The surface that this nanobody covers is made of strands bearing aliphatic residues and arginines, together with a proline-rich loop. It belongs to a C-type lysozyme inhibitor domain-containing protein from an unclassified Rhizobium. All structures and effects described here are unverified predictions from a structural model.

Target sequence: MKCIATAISLTLSSLMALPALAENGTVPLQSKDKIERKRVSYDCGAAGRLAVVYVNADPNFLAIVPLPSQPQPTIFVSVLSGSGARYAAGKYVWWTKGPSANLYDTTAGDSAAPTLTCTEVK

Starting nanobody: QVQLQESGGGLVQAGGSLRLSCAASGSSSEIFLMGWYRQAPGKEREFVAAIYLGGLTNYADSVKGRFTISRDNAKNTVYLQMNSLKPEDTAVYYCAVIIFDDVLSAYWGQGTQVTVSS

A model of the two together, with the target as the first chain:
């Protein structure tokens, strides 16, 4: 009778060895109140339509804005503003006032035109 | 699932030209930004050029006047025309796009090699 297959001894260590994977990370946001996410669509003229996501997780207020220099949407953090809402990321400021929103490059000088000029679309 | 397919890379003499293409498939949403990024061996990936949905373009200073980005929104395809190529342009070129699919998400191609010999 030629029916005994020798069991292949698979080492348990090869099953226990998980590959090291490069993973995307997350940062949890805590808030005393409900976290609110709002998508806003803008008409940005020559750039066309653009979506921005606002995250309100008091005391943390974020705007997630697509930028051409970075392949991932950029997280802007709320900063002090005397008028409207200002959000900063690196050299950029996303500044909203009612339906208006502009992107500024702070390295371009005080009198420079916005990099983007946008108006909210319903 | 969005998938990106780059093409058009290769070996070219300095002063020559190449045209890269990147076709995006599987998107049910508009693509707000399409762009090209490059990585030379031992260097960090750097921005080359990007184009908004409406056609507004941005270029890295190192490629202005030599490279032209364009897009065909009907085909969800972005192009990079590279003229006056220099050995310093040698890199793997990656296509990337930004889409809204619940959040704003970025998708990457696998890259295409561009080699410029002197």
């Amino acid at each position: 009778m030629k029916c005994i297959a020798t069991a292949i001894s698979l080492t348990l260590s090869s099953l226990m060895a998980l590959p090291a994977l490069a993973e995307n990370g997350t940062v949890p946001l805590q808030s005393k109140d409900k976290i609110e996410r709002k998508r806003v669509s803008y008409d940005c003229g020559a750039a066309g339509r653009l979506a921005v996501v606002y995250v309100n997780a008091d005391p943390n207020f974020l705007a997630i804005v697509p930028l051409p220099s970075q392949p991932q949407p950029t997280i802007f953090v709320s900063v002090l503003s005397g008028s409207g809402a200002r959000y900063a990321a690196g050299k950029y400021v996303w500044w909203t006032k009612g339906p208006s929103a502009n992107l500024y490059d702070t390295t371009a000088g005080d009198s420079a035109a916005p990099t983007l000029t946008c108006t909210e679309v319903k | 699932q969005v998938q990106l397919q780059e093409s058009g890379g290769g070996l070219v003499q300095a002063g020559g030209s190449l045209r890269l293409s990147c076709a995006a498939s599987g998107s049910s949403s508009e693509i707000f930004l399409m762009g090209w990024y490059r990585q030379a061996p031992g260097k960090e990936r750097e921005f080359v050029a990007a184009i908004y949905l409406g056609g507004l373009t941005n270029y890295a200073d190192s490629v202005k006047g030599r490279f032209t980005i364009s897009r065909d929104n009907a085909k969800n395809t972005v192009y990079l025309q590279m003229n006056s190529l220099k050995p310093e342009d040698t890199a793997v070129y990656y296509c990337a796009v930004i889409i809204f699919d619940d959040v704003l998400s970025a998708y990457w191609g696998q890259g295409t090699q561009v080699t410029v010999s002197s």

Residues are numbered sequentially along each chain, not by an antibody scheme. Each step edits the best design so far, and its edits are carried forward only if they improve on it.

In the first step, incorporating Gly54Gln is predicted to reduce affinity sharply. Gly54 in CDR2 forms a backbone hydrogen bond with target Ala47, whereas the glutamine variant has no reliable binding mode. This close approach may require glycine's small size or backbone freedom.

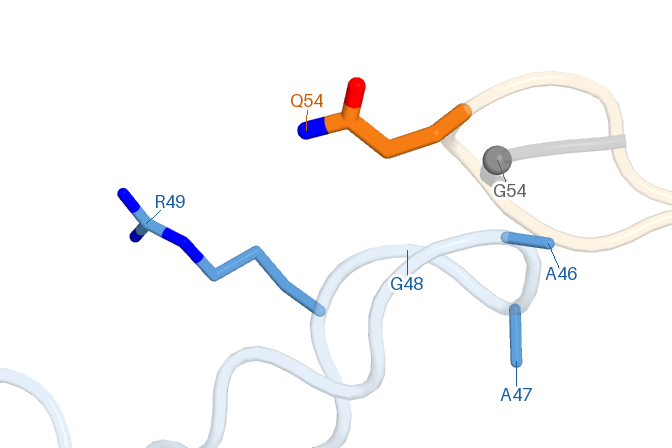
Gly54Gln beside target Ala46 to Arg49, with the old side chain gray, the new one orange and target residues blue. Each close-up shows one of several predicted models, with close polar atoms joined by dashes; the text goes by what most predictions agree on, which may be fewer bonds.

For predicted binding, the pair Leu33Asn and Asn58Ser is strongly detrimental. In CDR1, Leu33 lies against target Pro66, Leu67 and Pro68, and asparagine offers only a hydrogen bond to the Leu67 backbone. In CDR2, the shorter Ser58 all but loses target Pro68, as do framework Tyr37 and Phe47. Poorer coverage of the loop is a likely cause, though either edit could be responsible.

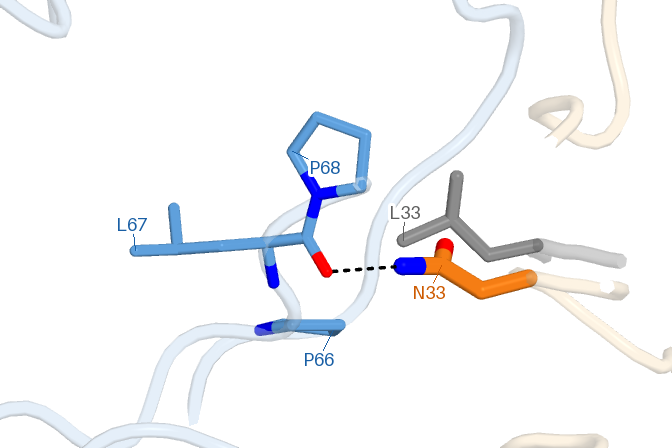
Leu33Asn with target Pro66, Leu67 and Pro68.

When Phe100Val is put into CDR3, modelled affinity falls steeply. The phenyl ring rests on target Arg39 and Val53, and with valine the complex becomes uncertain. A short, branched side chain probably cannot span these residues.

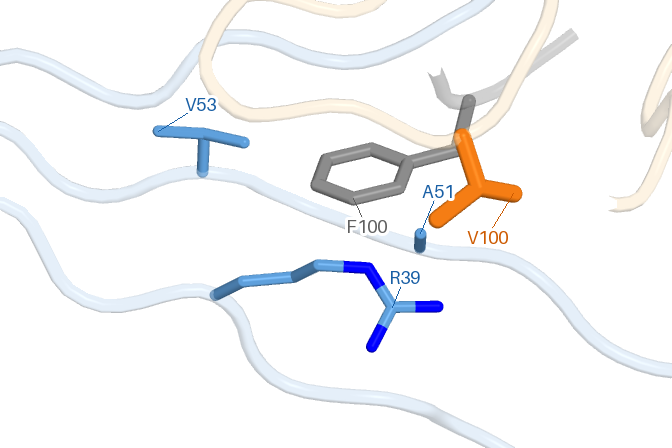
Phe100Val with target Arg39, Ala51 and Val53.

With Phe32Tyr, predicted binding is enhanced. This CDR1 ring keeps its contacts with target Arg49, Leu50 and Ala51, while the new hydroxyl forms a hydrogen bond with target Arg39. The gain plausibly comes from adding a polar contact without sacrificing packing. This variant becomes the best design so far.

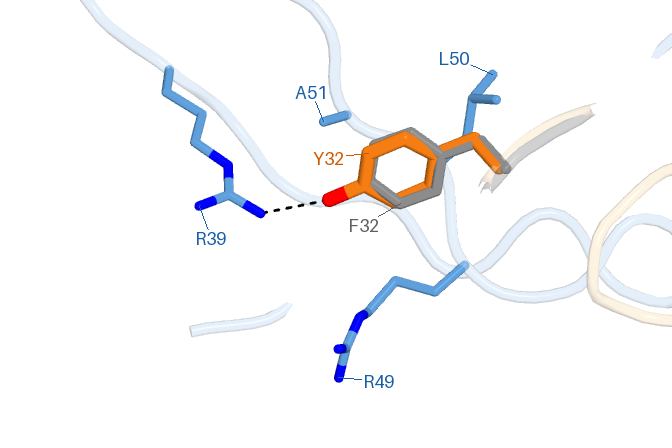
Phe32Tyr with target Arg39, Arg49, Leu50 and Ala51.

Per the model, Leu56Ile with Phe100Gln probably impairs recognition severely. Leu56 in CDR2 covers target Ala46 and Ala47 and makes a backbone hydrogen bond to the former; the double variant has no dependable placement. Losing the Phe100 ring could be enough to explain this, so the effect of isoleucine remains unknown.

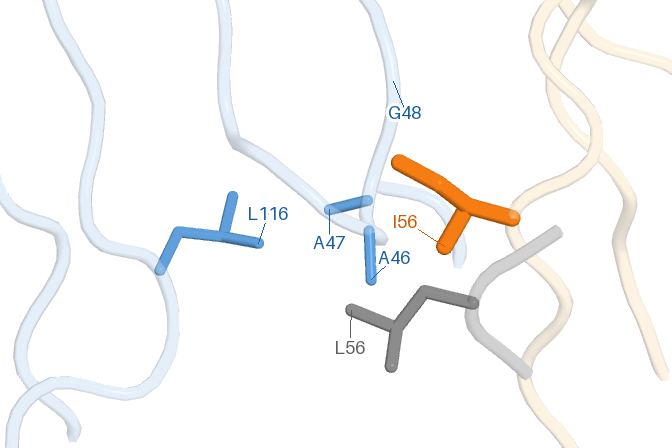
Leu56Ile near target Ala46, Ala47, Gly48 and Leu116.

The Ala106Thr variant is predicted to be strongly affinity-lowering. Ala106 in CDR3 sits against target Gln72, and threonine leaves the binder without a credible position on the target. Its branched side chain may crowd the loop.

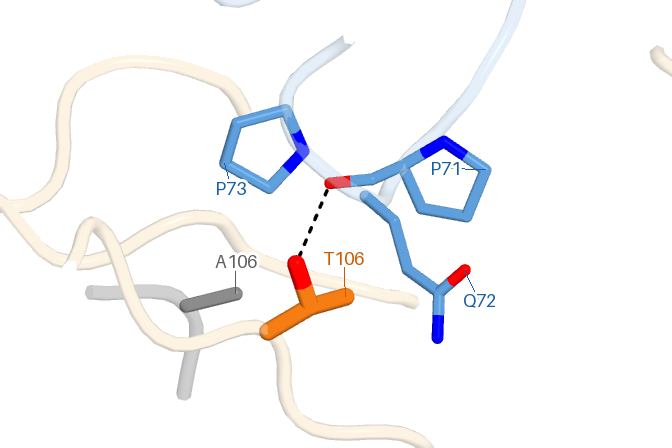
Ala106Thr near target Pro71, Gln72 and Pro73.

Incorporating Phe100Met is expected to reduce affinity greatly. Methionine shifts from the ring's site on target Arg39 and Val53 to Arg49, Leu50 and Ala51, while its backbone hydrogen-bonds to Arg39. Binder Tyr32 loses both its bond to Arg39 and its contact with Ala51. As with valine and glutamine, the result suggests a need for the ring's broad, flat shape.

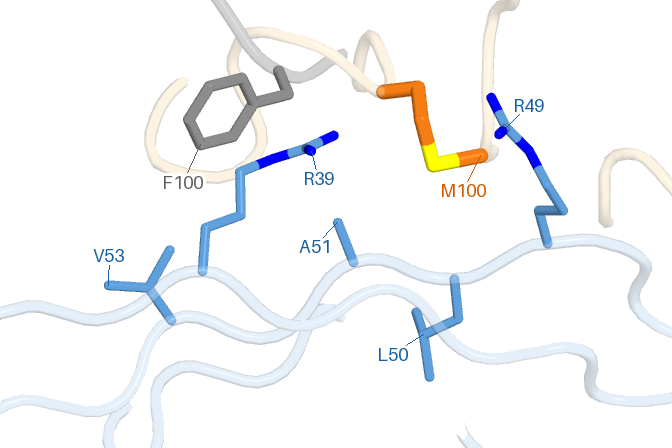
Phe100Met with target Arg39, Arg49, Leu50, Ala51 and Val53.

For modelled binding, Leu53Tyr is highly detrimental. This CDR2 leucine only grazes target Ala47 and Arg49, and tyrosine merely brushes Ala47. Such marginal contacts do not explain the loss.

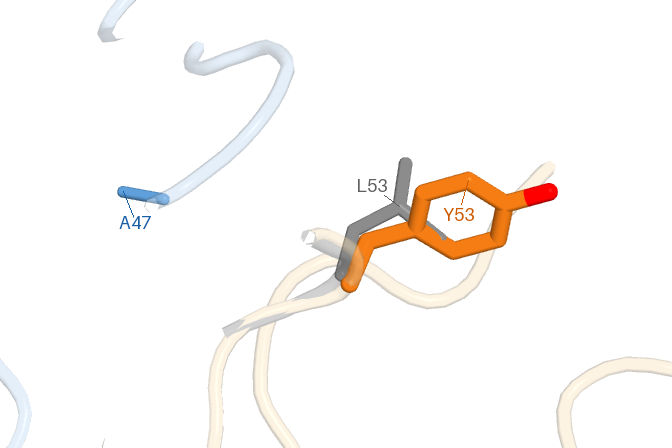
Leu53Tyr near target Ala47, with the old binder laid onto the new pose.

When Ile98Val and Ser105Phe enter CDR3 together, predicted affinity rises. The smaller Val98 keeps target Pro66 and exchanges Pro73 for Pro71. Where serine scarcely reached target Pro73, Phe105 lies against target Asn24. Binder Ala96 and Ala106 also gain target Pro71, and Leu104 gains target Val52. CDR3 seems to settle more closely, although neither edit can be credited alone. Both join Tyr32 in the best design so far.

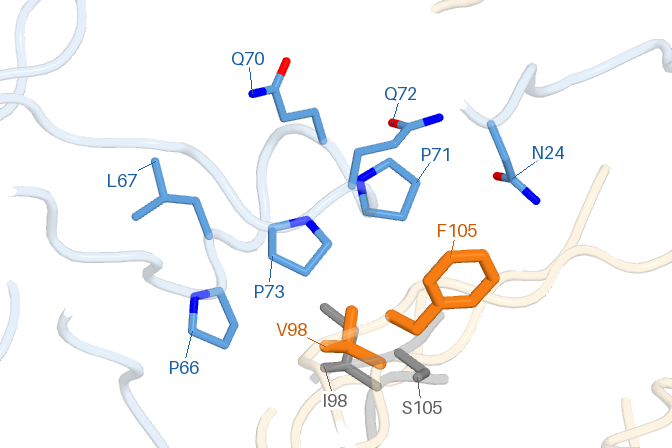
Ile98Val and Ser105Phe with target Asn24, Pro66, Pro71 and Pro73.

With Tyr32Phe and Ala96Leu, computed binding is diminished. Removing the hydroxyl removes the bond to target Arg39, reversing the earlier gain. In CDR3, Leu96 makes only glancing contact with target Gln70 and Pro71, whereas alanine sat against Pro71. Binder Val98 and Ala106 lose that proline too, so both edits may contribute.

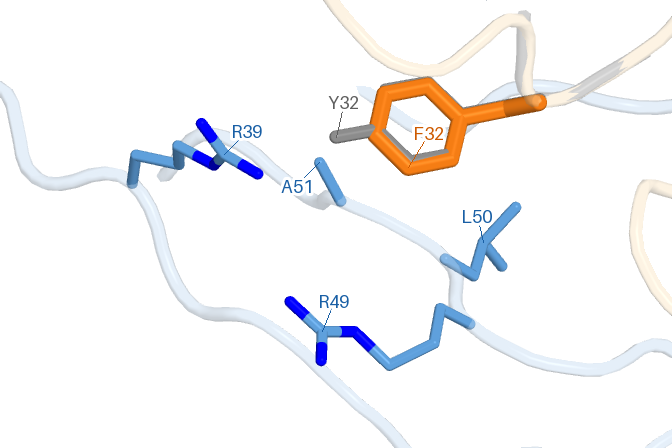
Tyr32Phe with target Arg39, Arg49, Leu50 and Ala51.

According to the model, Ala50Phe with Val98Phe probably does severe harm to recognition. Ala50 in CDR2 meets target Pro68, and Val98 meets target Pro66 and Pro71. With rings at both positions, no convincing complex emerges, perhaps because one or both overfill the space beside the prolines.

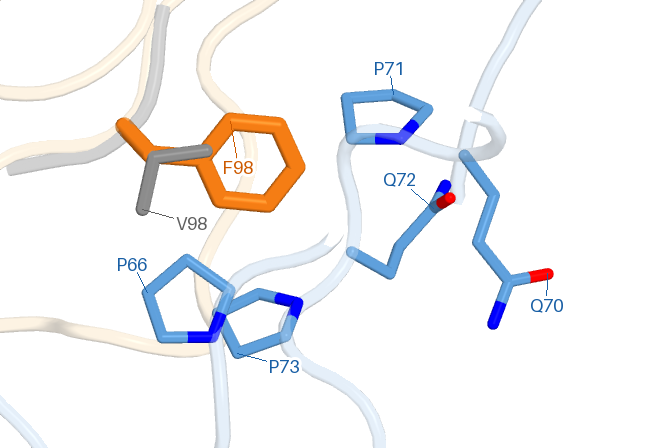
Val98Phe near target Pro66 and Gln70 to Pro73, with the variant laid onto the earlier design's pose.

Phe105Thr is computed to be strongly affinity-lowering. Threonine gives up the contact with target Asn24 and finds no lasting replacement. Binder Tyr32 also loses its bond to target Arg39, and Leu33 leaves target Pro66 and Leu67. The large ring may therefore help to seat the whole binder.

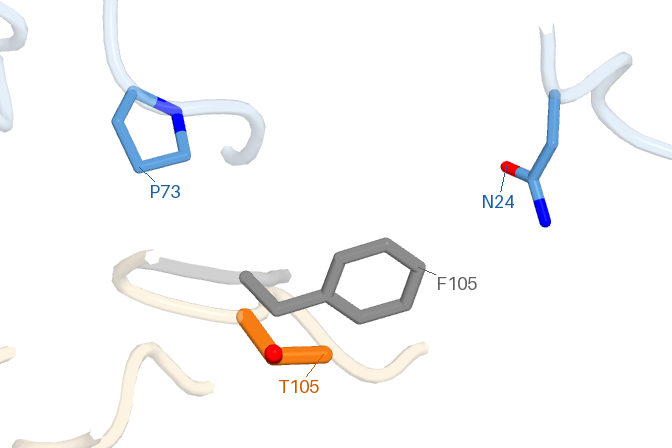
Phe105Thr with target Asn24 and Pro73.

Incorporating Tyr52Glu is predicted to cut affinity drastically. This CDR2 tyrosine lies among target Ala47, Leu50, Pro68 and Leu116, and the glutamate variant cannot be placed reliably. A carboxylate is presumably a poor substitute for a ring in such nonpolar surroundings.

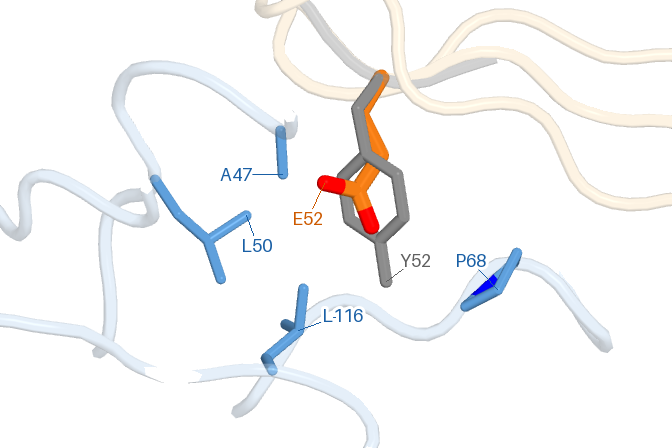
Tyr52Glu near target Ala47, Leu50, Pro68 and Leu116, with the variant laid onto the earlier design's pose.

For predicted binding, Leu33Phe is very detrimental. Phenylalanine retains target Pro66, Leu67 and Pro68 and adds Pro71. However, binder Tyr52 loses target Leu50, Asn58 loses target Pro68, and Leu104 loses target Val52. The extra bulk appears to prop the interface apart. Together with the asparagine variant, this suggests that both size and nonpolar character matter here.

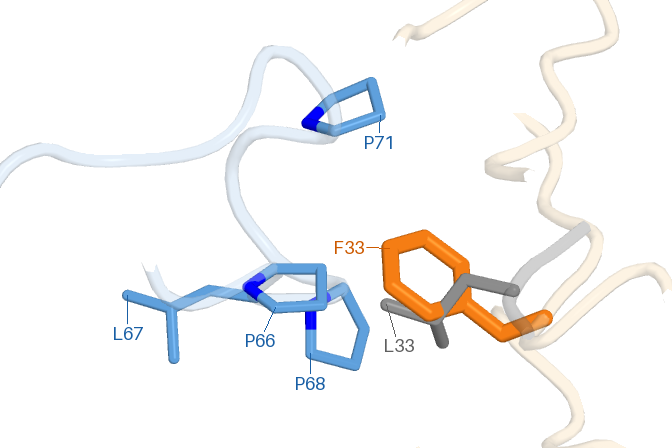
Leu33Phe with target Pro66, Leu67, Pro68 and Pro71.

When Tyr52Ile is put into the binder, expected affinity falls sharply, and the binding mode becomes uncertain. Isoleucine is nonpolar but probably too short to bridge target Ala47, Leu50, Pro68 and Leu116 as tyrosine does.

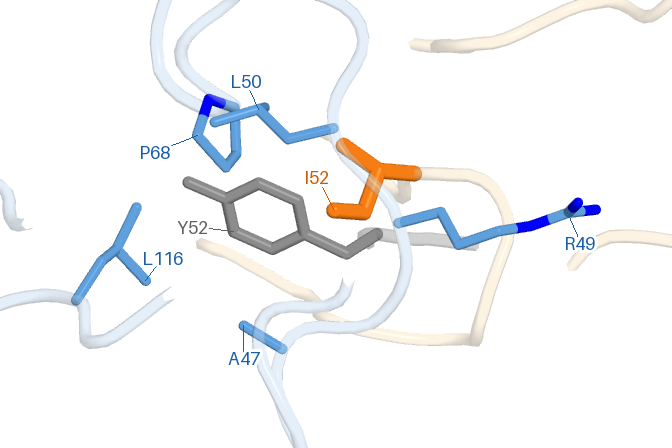
Tyr52Ile with target Ala47, Arg49, Leu50, Pro68 and Leu116.

With Tyr52Arg, modelled binding is greatly diminished. Arginine has reach but brings a charge into the same nonpolar site, and no well-defined complex results. That acidic, aliphatic and basic replacements all fare poorly points to the importance of the aromatic ring.

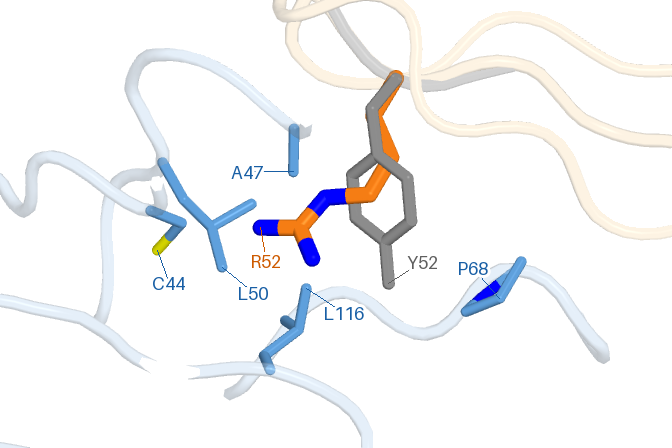
Tyr52Arg near target Ala47, Leu50, Pro68 and Leu116, with the variant laid onto the earlier design's pose.

Per the model, Tyr32Trp with Tyr52Ile probably impairs recognition severely. Tryptophan lacks the hydroxyl that bonds to target Arg39, and the variant has no trustworthy binding mode. Since Tyr52Ile does comparable damage alone, tryptophan itself cannot be judged.

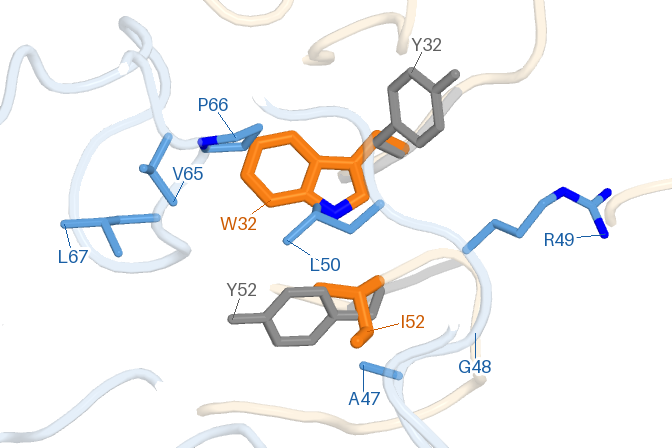
Tyr32Trp and Tyr52Ile near target Ala47 to Leu50, Pro66 and Leu67, with the variant laid onto the earlier design's pose.

The best design overall carries Phe32Tyr, Ile98Val and Ser105Phe. Its interface is modelled with confidence, and it is predicted to bind far better than the starting nanobody.

Final sequence: QVQLQESGGGLVQAGGSLRLSCAASGSSSEIYLMGWYRQAPGKEREFVAAIYLGGLTNYADSVKGRFTISRDNAKNTVYLQMNSLKPEDTAVYYCAVVIFDDVLFAYWGQGTQVTVSS

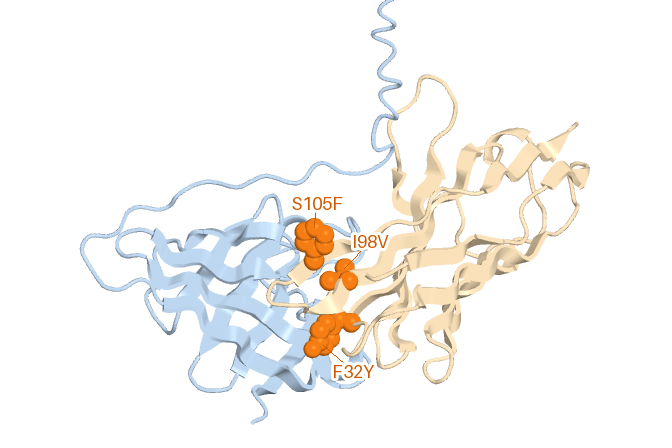
The final complex, with the target pale blue, the binder pale orange and the side chains that differ from the start as orange spheres.

Against this target, the predictions favor aromatic binder residues at four positions: Tyr32 on the target strand with its hydroxyl reaching Arg39, Tyr52 in the nonpolar site between target Leu50 and Pro68, Phe100 across target Arg39 and Val53, and Phe105 against target Asn24. Along the proline-rich loop they favor leucine at binder position 33 and alanine at 106 and, less certainly, small nonpolar residues at 50, 96 and 98. Gly54 and Leu56 supply backbone hydrogen bonds to target Ala47 and Ala46. The salt bridge from binder Glu30 to target Arg49, the broad packing of Leu104, and the loop contacts of framework Tyr37, Phe47 and Trp108 complete the core of the interface, although no edit tests them. The predictions argue against replacing the four rings with nonaromatic side chains, adding bulk beside the target's prolines, and enlarging binder positions 53 or 54.